Biochemist: Which surface of the target does this nanobody cover? The target is an SCP-2 sterol transfer family protein from Actinomycetota.

Target sequence: MSKYPFLSDEWFAAVEVLIQDHGDEAPAHANMVMNLTVTDTPFGAERQLHMGASDGKGRVGVGHDDAGEITITTDYDTAKQIFISGDPQAGMQAMMSGKLKIQGDMSKLMSMAQQGGAPAGGPALAEAIQGITE

Starting nanobody: QVQLQESGGGLVQPGGSLRLSCAASGFDIKDDLVYWVRQAPEKGLEWVSVIDGGGRFAYYADSVKGRFTVSRDNAKNTLYLQMNSLKPEDAAQYYCAKLELDENYGNTLVRGQGTQVTVSS

This is the structural model for those sequences.
């Protein structure tokens, strides 16, 4: 499987394909979408995306989504560690060290982290996205 | 003004227990997100546990899960950390901390002076 730089145009295109394969595998009651603004990207500009699930379907794509309940601003390397590697321990550490700017309801973010840290619309989609990300 | 005062640290043998307390003033712990964090020599600050103001859930670092329990007494405005089955790697200065969110300046961590936990045979 080819790998693409996180947040590259190619990465987003590959993610759309993975959603077709795995996007209905989120828990049926999952309704959590987060928005990200990622700074210090290798593309010369910050990038915006959304990740999560709505009505049991995975939602990962370019830009902020109106369904997003929290917004996180962080740098490229921190975002990759937390949201691609799916490491909620890294998320709590980054939050306390001031690497995350968070707007919205923190209790929802912590609830998702306690459930295993699968922010990309369920474990199958999250694993597939991790497999194509460099 | 926001102030946090940790206590209850000490010397304990491996496998032993300690209960830390964090007395808060200048804010109500029931309305905020409060952490326990720790710092061992030559290491950065490491999160240990967090509990939300509504009491809806508590979360723990993997290294302490199952051994440590965070709790609160809202009437006393006090946070607790029960530490069981202590290991040498748990030795550290322990702090309780309030996370302050600011839309313009980002998150900041307000903590007390800490309390020392030493684990040795």
């Amino acid at each position: 499987m080819s790998k693409y730089p996180f947040l590259s145009d190619e990465w987003f295109a590959a993610v759309e394909v993975l959603i077709q394969d795995h996007g209905d595998e989120a828990p049926a009651h999952a309704n959590m979408v987060m928005n990200l603004t990622v700074t210090d990207t290798p593309f010369g500009a910050e990038r915006q995306l959304h990740m999560g699930a709505s009505d049991g379907k995975g939602r990962v794509g370019v830009g902020h989504d109106d369904a997003g309940e929290i917004t996180i601003t962080t740098d490229y390397d921190t975002a990759k560690q937390i949201f691609i590697s799916g490491d909620p321990q890294a998320g709590m550490q980054a939050m306390m060290s001031g690497k995350l700017k968070i707007q919205g309801d923190m209790s929802k973010l912590m609830s998702m982290a306690q459930q295993g840290g699968a922010p990309a619309g369920g474990p199958a989609l999250a694993e597939a996205i991790q497999g194509i990300t460099e | 003004q926001v102030q946090l005062q940790e206590s209850g640290g000490g010397l304990v043998q491996p496998g032993g227990s300690l209960r830390l307390s964090c007395a808060a003033s200048g804010f109500d712990i029931k309305d905020d997100l409060v952490y326990w964090v720790r710092q061992a020599p030559e290491k950065g600050l490491e999160w240990v546990s967090v509990i939300d103001g509504g009491g809806r859930f508590a979360y723990y670092a993997d290294s302490v899960k199952g051994r440590f329990t965070v709790s609160r007494d809202n009437a006393k405005n006090t946070l607790y950390l029960q530490m069981n089955s202590l290991k040498p790697e748990d030795a550290a200065q322990y702090y309780c901390a309030k996370l302050e969110l600011d839309e313009n300046y980002g998150n900041t961590l307000v903590r007390g002076q800490g309390t020392q936990v030493t684990v040795s045979s």

Structural biologist: It covers a methionine-rich helical face, including target M92, M95, M96, M106 and M110, and CDR3 reaches the backbone around target L100 and K101. Numbering is sequential along each chain, with no antibody scheme. Every structure here is predicted, and every binding outcome is computed from those structures rather than measured.

Biochemist: In CDR3, E103 hydrogen-bonds through its backbone to target K101. What is the expected outcome of E103D?

Structural biologist: Probably unchanged binding. Aspartate keeps that bond, which needs no particular side chain, and adds one to target Q103 that apparently contributes little. The starting sequence remains the working design.

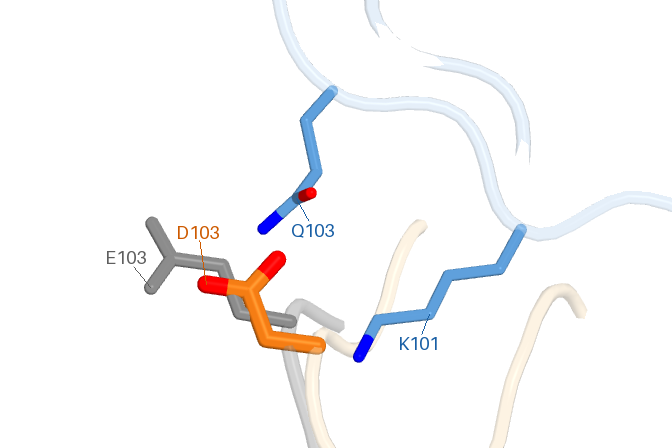
E103D beside target K101 and Q103, with the old side chain gray, the new one orange and target residues blue. Throughout, dashed lines are the polar contacts of just the one model drawn; the text follows the consensus of the predictions, so the two can differ.

Biochemist: Binder Y35 touches target M96, while binder Y59 lies against target M92, A113 and Q114 and hydrogen-bonds to the A113 backbone. Judge Y35R+Y59V: does binding drop?

Structural biologist: Yes, predicted binding drops sharply. The mutant cannot be placed reliably, so its contacts are unknown. Removing aromatic rings and putting a charge near methionines could both hurt, but neither substitution can be blamed alone.

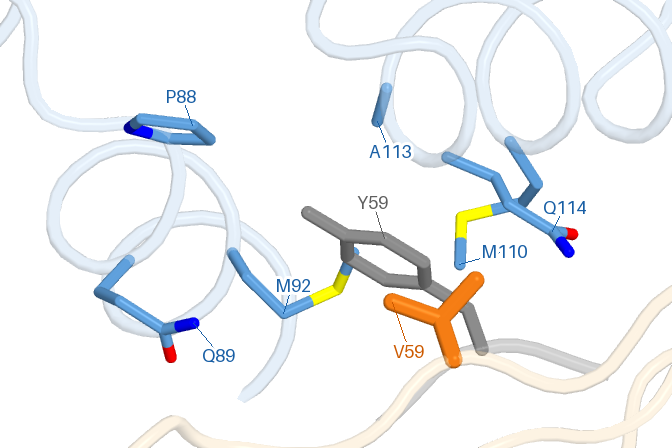
Y59V with target M92, A113 and Q114.

Biochemist: Binder F57 rests on target Q114, and binder N107 hydrogen-bonds to the backbone of target L100. Say we introduce F57L+N107M. Gain, loss, or no real change?

Structural biologist: A large predicted loss, with no trustworthy arrangement of the complex. Methionine cannot reproduce asparagine's hydrogen bonding, which may matter, though so may the missing ring.

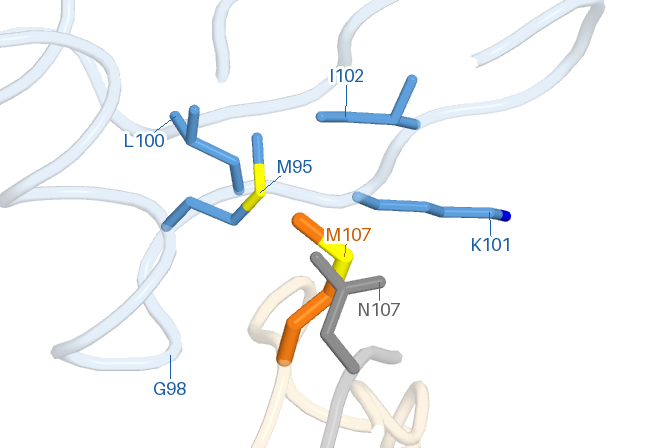
N107M with target M95, L100 and I102.

Biochemist: Binder L33 contacts target M106 and M110, and binder G106 only grazes target K101. Tell me if L33D+G106W compromises binding.

Structural biologist: It doesn't; it strengthens predicted binding, and this becomes the working design. The nanobody shifts, D33 just brushes target M110, and W106 lies along target K101, I102 and Q103. Binder N107 gains hydrogen bonds to the target I102 backbone, while binder W47 and D62 lose some contact. Better pairing with the strand may outweigh those losses, but this mutant doesn't separate the substitutions.

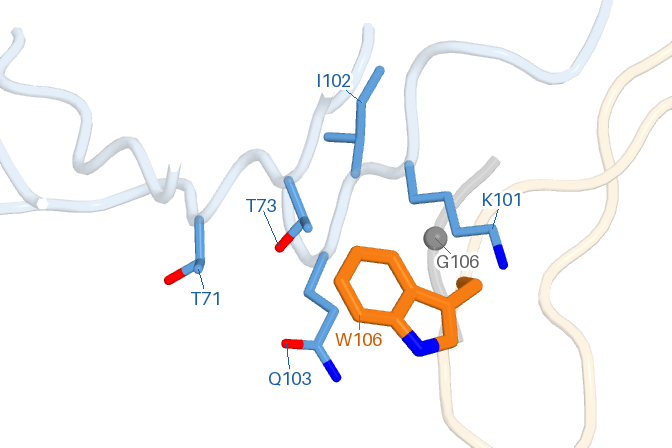
G106W with target K101, I102 and Q103, the old binder overlaid on the new pose.

Biochemist: Binder L99 touches target M95 and M106, and N107 now bonds to the target I102 backbone. Does L99Y+N107V outperform the working design?

Structural biologist: No, they are predicted to perform alike, so neither substitution is kept. Y99 additionally reaches target M96 and M110. V107 nestles among target M95, L100, I102 and M106, pairing its backbone with L100. Added nonpolar contact perhaps offsets the loss of asparagine's bonds.

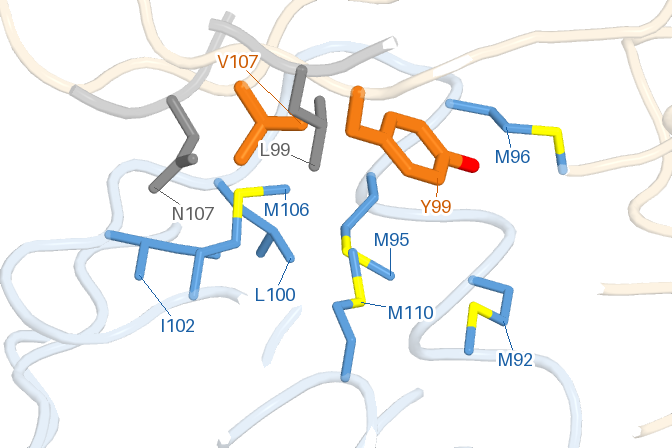
L99Y+N107V with target M95, M96, L100, I102 and M106.

Biochemist: Binder Y59 now leans on target Q114. Is Y59T likely to make the nanobody stickier?

Structural biologist: No, it is predicted to be less sticky. Threonine scarcely reaches Q114, and binder W106 and N107 lose some strand contacts. The large ring may help hold the nanobody at an angle that suits CDR3.

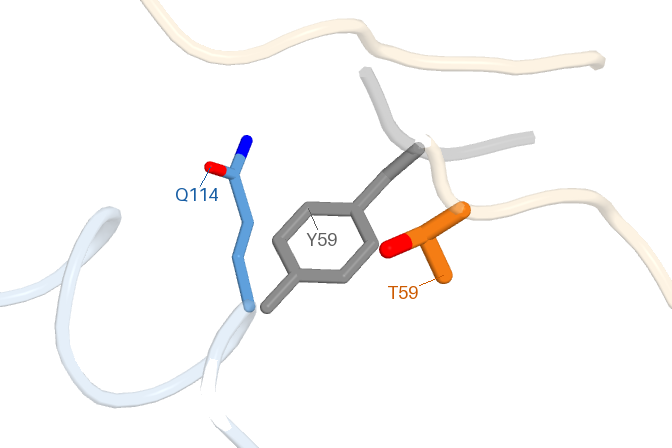
Y59T beside target Q114.

Biochemist: Binder D33 makes only glancing contact with target M110. What should we expect from the reversion D33L?

Structural biologist: Probably diminished binding. Leucine settles against M110, but the nanobody shifts and its W106 leaves target I102 and Q103. So aspartate does contribute when W106 is present, possibly by favoring a better overall orientation.

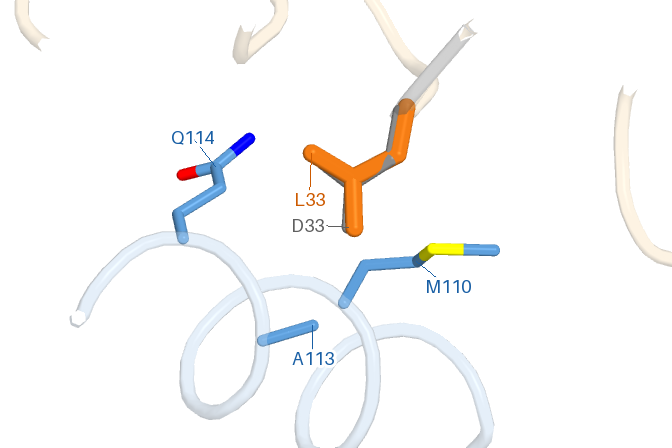
D33L with target M110, A113 and Q114, the old binder overlaid on the new pose.

Biochemist: Binder Y35 sits against target M96. Does binding drop with Y35K?

Structural biologist: Yes, in the prediction it drops. Lysine reaches target M92 and M96, while binder D62 loses its backbone bond to target Q89. Lysine's carbon chain can meet methionines, but its charged tip probably suits them poorly.

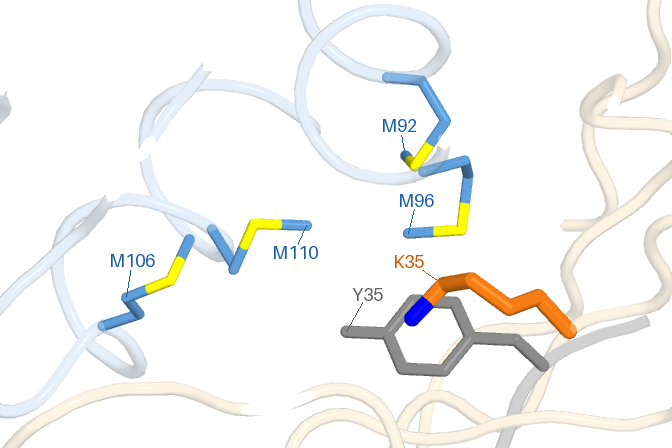
Y35K with target M92, M96, M106 and M110.

Biochemist: Binder W106 spans target K101, I102 and Q103. Suppose we make W106F. Gain, loss, or no real change?

Structural biologist: A predicted gain, and F106 joins the working design. Phenylalanine keeps only the Q103 contact, but elsewhere binder Y35 reaches target M95, and the backbones of binder Y60 and Y105 bond to target Q89 and G104, respectively. Shedding the bulky indole may let the whole interface seat better.

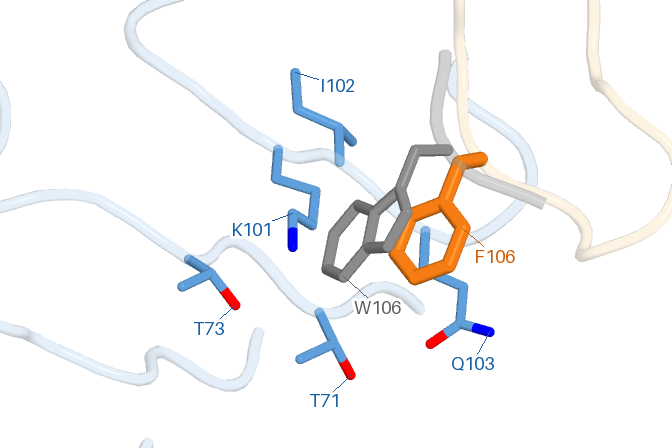
W106F with target K101, I102 and Q103.

Biochemist: The backbone of binder N104 hydrogen-bonds to target Q103. Does N104E compromise binding?

Structural biologist: No, modelled binding is intact. Glutamate makes the same backbone bond, so the side chain seems to matter little. The working design keeps N104.

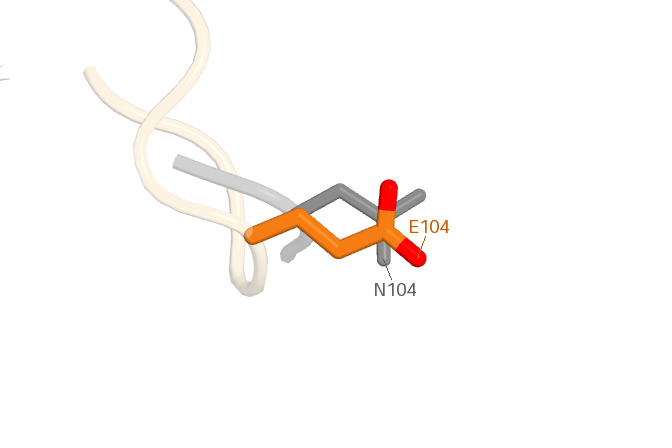
N104E, with no target residue near enough to draw.

Biochemist: Binder Y35 now touches both M95 and M96 of the target. Does Y35L outperform the working design?

Structural biologist: No, it is predicted to underperform. Leucine only skims target M92 and M96. Taken with the lysine mutant, this suggests that neither length nor hydrophobicity alone replaces tyrosine's broad ring, a good partner for methionine sulfur.

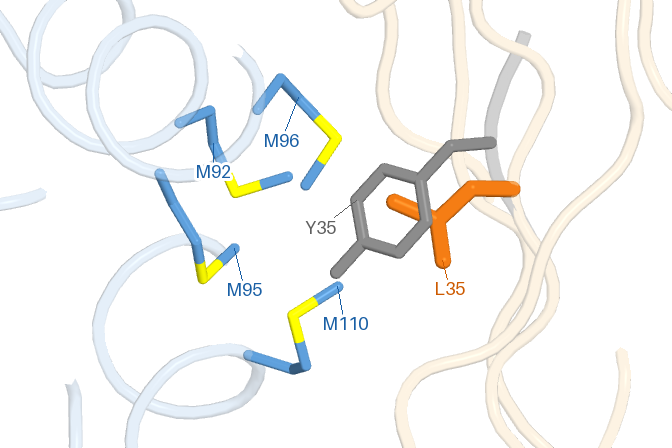
Y35L with target M92, M95 and M96.

Biochemist: Binder L101 hardly meets target G104. Is L101P likely to be stickier?

Structural biologist: No, expected binding is unchanged, and L101 stays. Proline makes no consistent target contact, though binder F57 picks up target Q114. This position seems peripheral enough to tolerate a stiffer backbone.

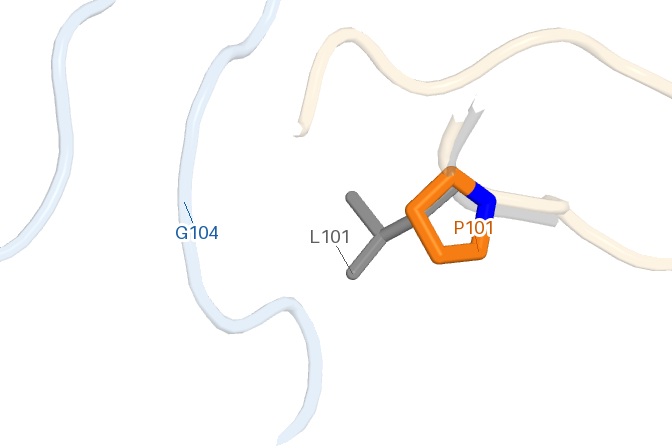
L101P near target G104.

Biochemist: Binder F106 rests against target Q103. Say we put in F106T. Gain, loss, or neither?

Structural biologist: No real change is predicted, so F106 stays. Threonine touches target K101 instead, and binder N104 loses its bond to target Q103. A ring appears dispensable, supporting the idea that phenylalanine helps by being smaller than tryptophan.

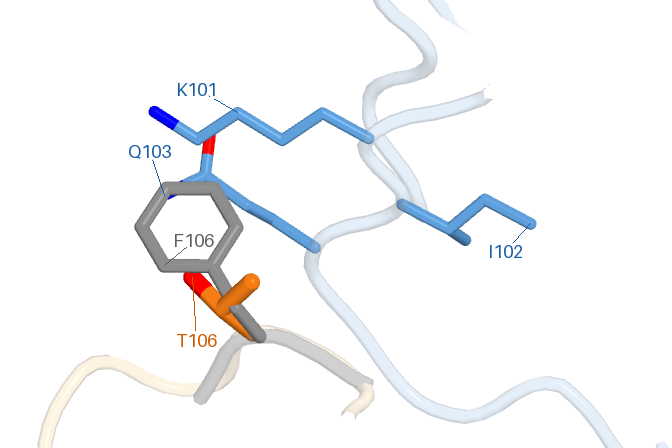
F106T with target K101, I102 and Q103.

Biochemist: In CDR2, D52 is only just in contact with target Q114. Tell me if D52M compromises binding.

Structural biologist: It doesn't; computed binding strengthens, and M52 enters the working design. It lies against target M110 and Q114, and binder F57 also gains contact with Q114. A flexible nonpolar chain probably suits this edge of the methionine patch better than a short carboxylate that prefers water.

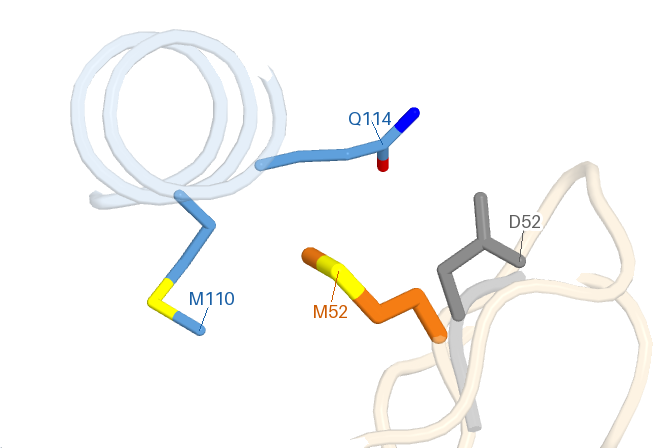
D52M with target M110 and Q114.

Biochemist: Binder F106 touches target Q103. Its neighbor N107 bonds to the backbone of target I102 and G104 and contacts target M106. Does F106Q+N107V beat the working design?

Structural biologist: No, it underperforms in the prediction. Q106 bonds to the backbone of target G98 and L100, while V107 pairs with L100 and touches target M95 and I102. Binder Y35, M52 and F57 lose contacts with target M95, M110 and Q114, respectively. The rearranged loop may loosen the hold on the helices, although neither substitution is isolated, and V107 is tolerated earlier alongside Y99.

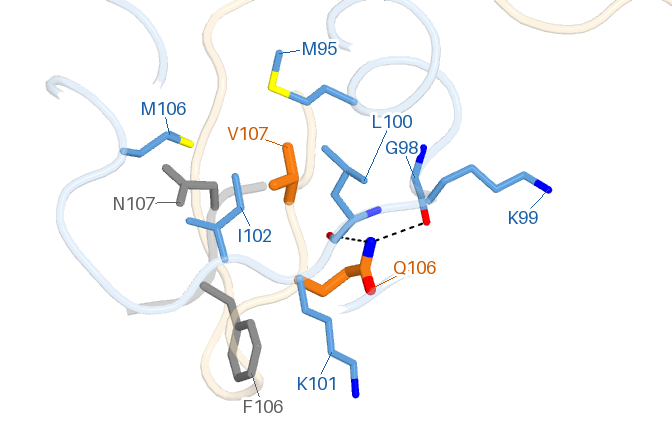
F106Q+N107V with target M95, G98, L100 and I102, the old binder overlaid on the new pose.

Biochemist: Binder Y105 pairs backbone to backbone with target G104. What is the expected outcome of Y105F?

Structural biologist: Probably unchanged binding. The pairing persists, so the hydroxyl looks unnecessary. The working design retains Y105.

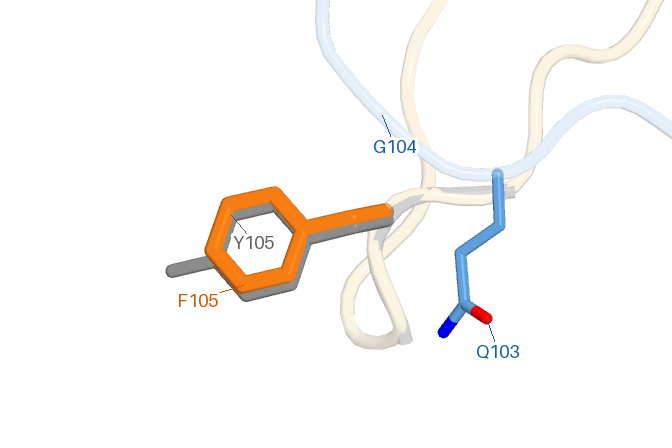
Y105F with target Q103 and G104.

Biochemist: Returning to binder F106, against target Q103, judge F106Y: does binding drop?

Structural biologist: No, predicted binding holds steady, and F106 remains. Tyrosine touches target K101 as well as Q103, but as with tryptophan, wider contact here brings no evident advantage.

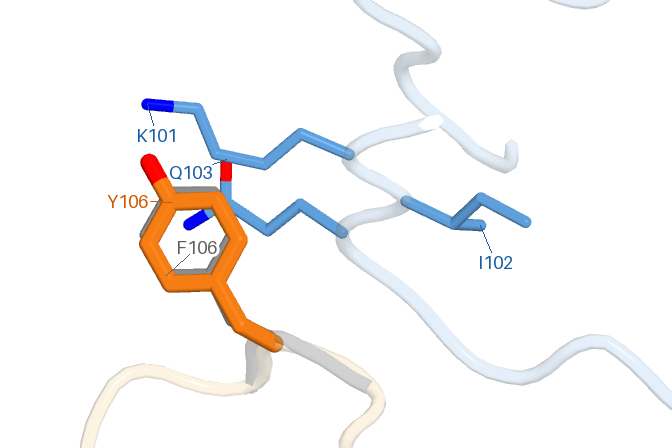
F106Y with target K101, I102 and Q103.

Biochemist: R56 in CDR2 has no lasting contact with the target. With R56S, is it gain, loss, or no real change?

Structural biologist: No real change in computed binding, so R56 stays. Serine doesn't engage the target either, which presumably explains why losing the charge matters so little.

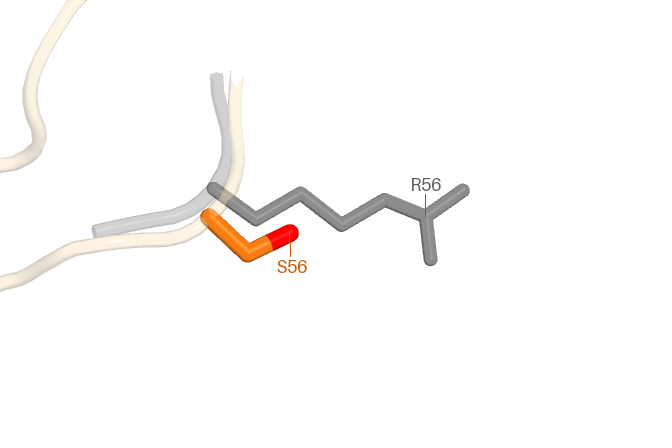
R56S, with no target residue near enough to draw.

Biochemist: Which design comes out best overall?

Structural biologist: The one carrying L33D+D52M+G106F relative to the start. It is predicted to bind far better than the starting nanobody, with moderate confidence in the modelled interface.

Its sequence: QVQLQESGGGLVQPGGSLRLSCAASGFDIKDDDVYWVRQAPEKGLEWVSVIMGGGRFAYYADSVKGRFTVSRDNAKNTLYLQMNSLKPEDAAQYYCAKLELDENYFNTLVRGQGTQVTVSS

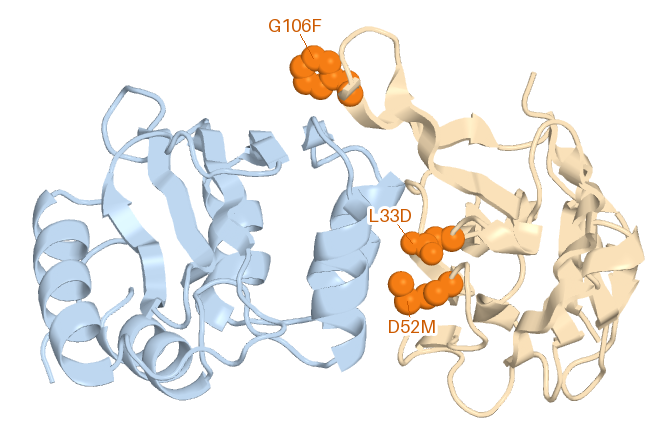
The whole final complex, with the target pale blue, the binder pale orange and its substituted side chains D33, M52 and F106 as orange spheres.

Biochemist: So what does this target want from a binder?

Structural biologist: The predictions favor aromatic and nonpolar side chains over its methionines. Binder Y35, V37, W47, L99 and L109 cover target M92, M95 and M96, and methionine at binder position 52 extends that cover to target M110 and Q114, beside binder F57. Framework backbone at L45, W47, Y60 and D62 hydrogen-bonds to target Q93 and Q89.

They also favor CDR3 hydrogen bonding along target I102 to G104, through the backbones of binder N104 and Y105 and both the backbone and amide of N107. Side-chain identity seems less important at binder positions 104 and 105. At binder position 106, phenylalanine, tyrosine and threonine serve about equally, while tryptophan does less well.

The binder changes they disfavor are lysine or leucine in place of Y35, threonine in place of Y59, and leucine in place of D33, at least alongside W106. Replacing N107 looks risky, though that evidence comes only from paired substitutions. Extra local contact seems to help only when the nanobody stays seated on both the helices and the strand.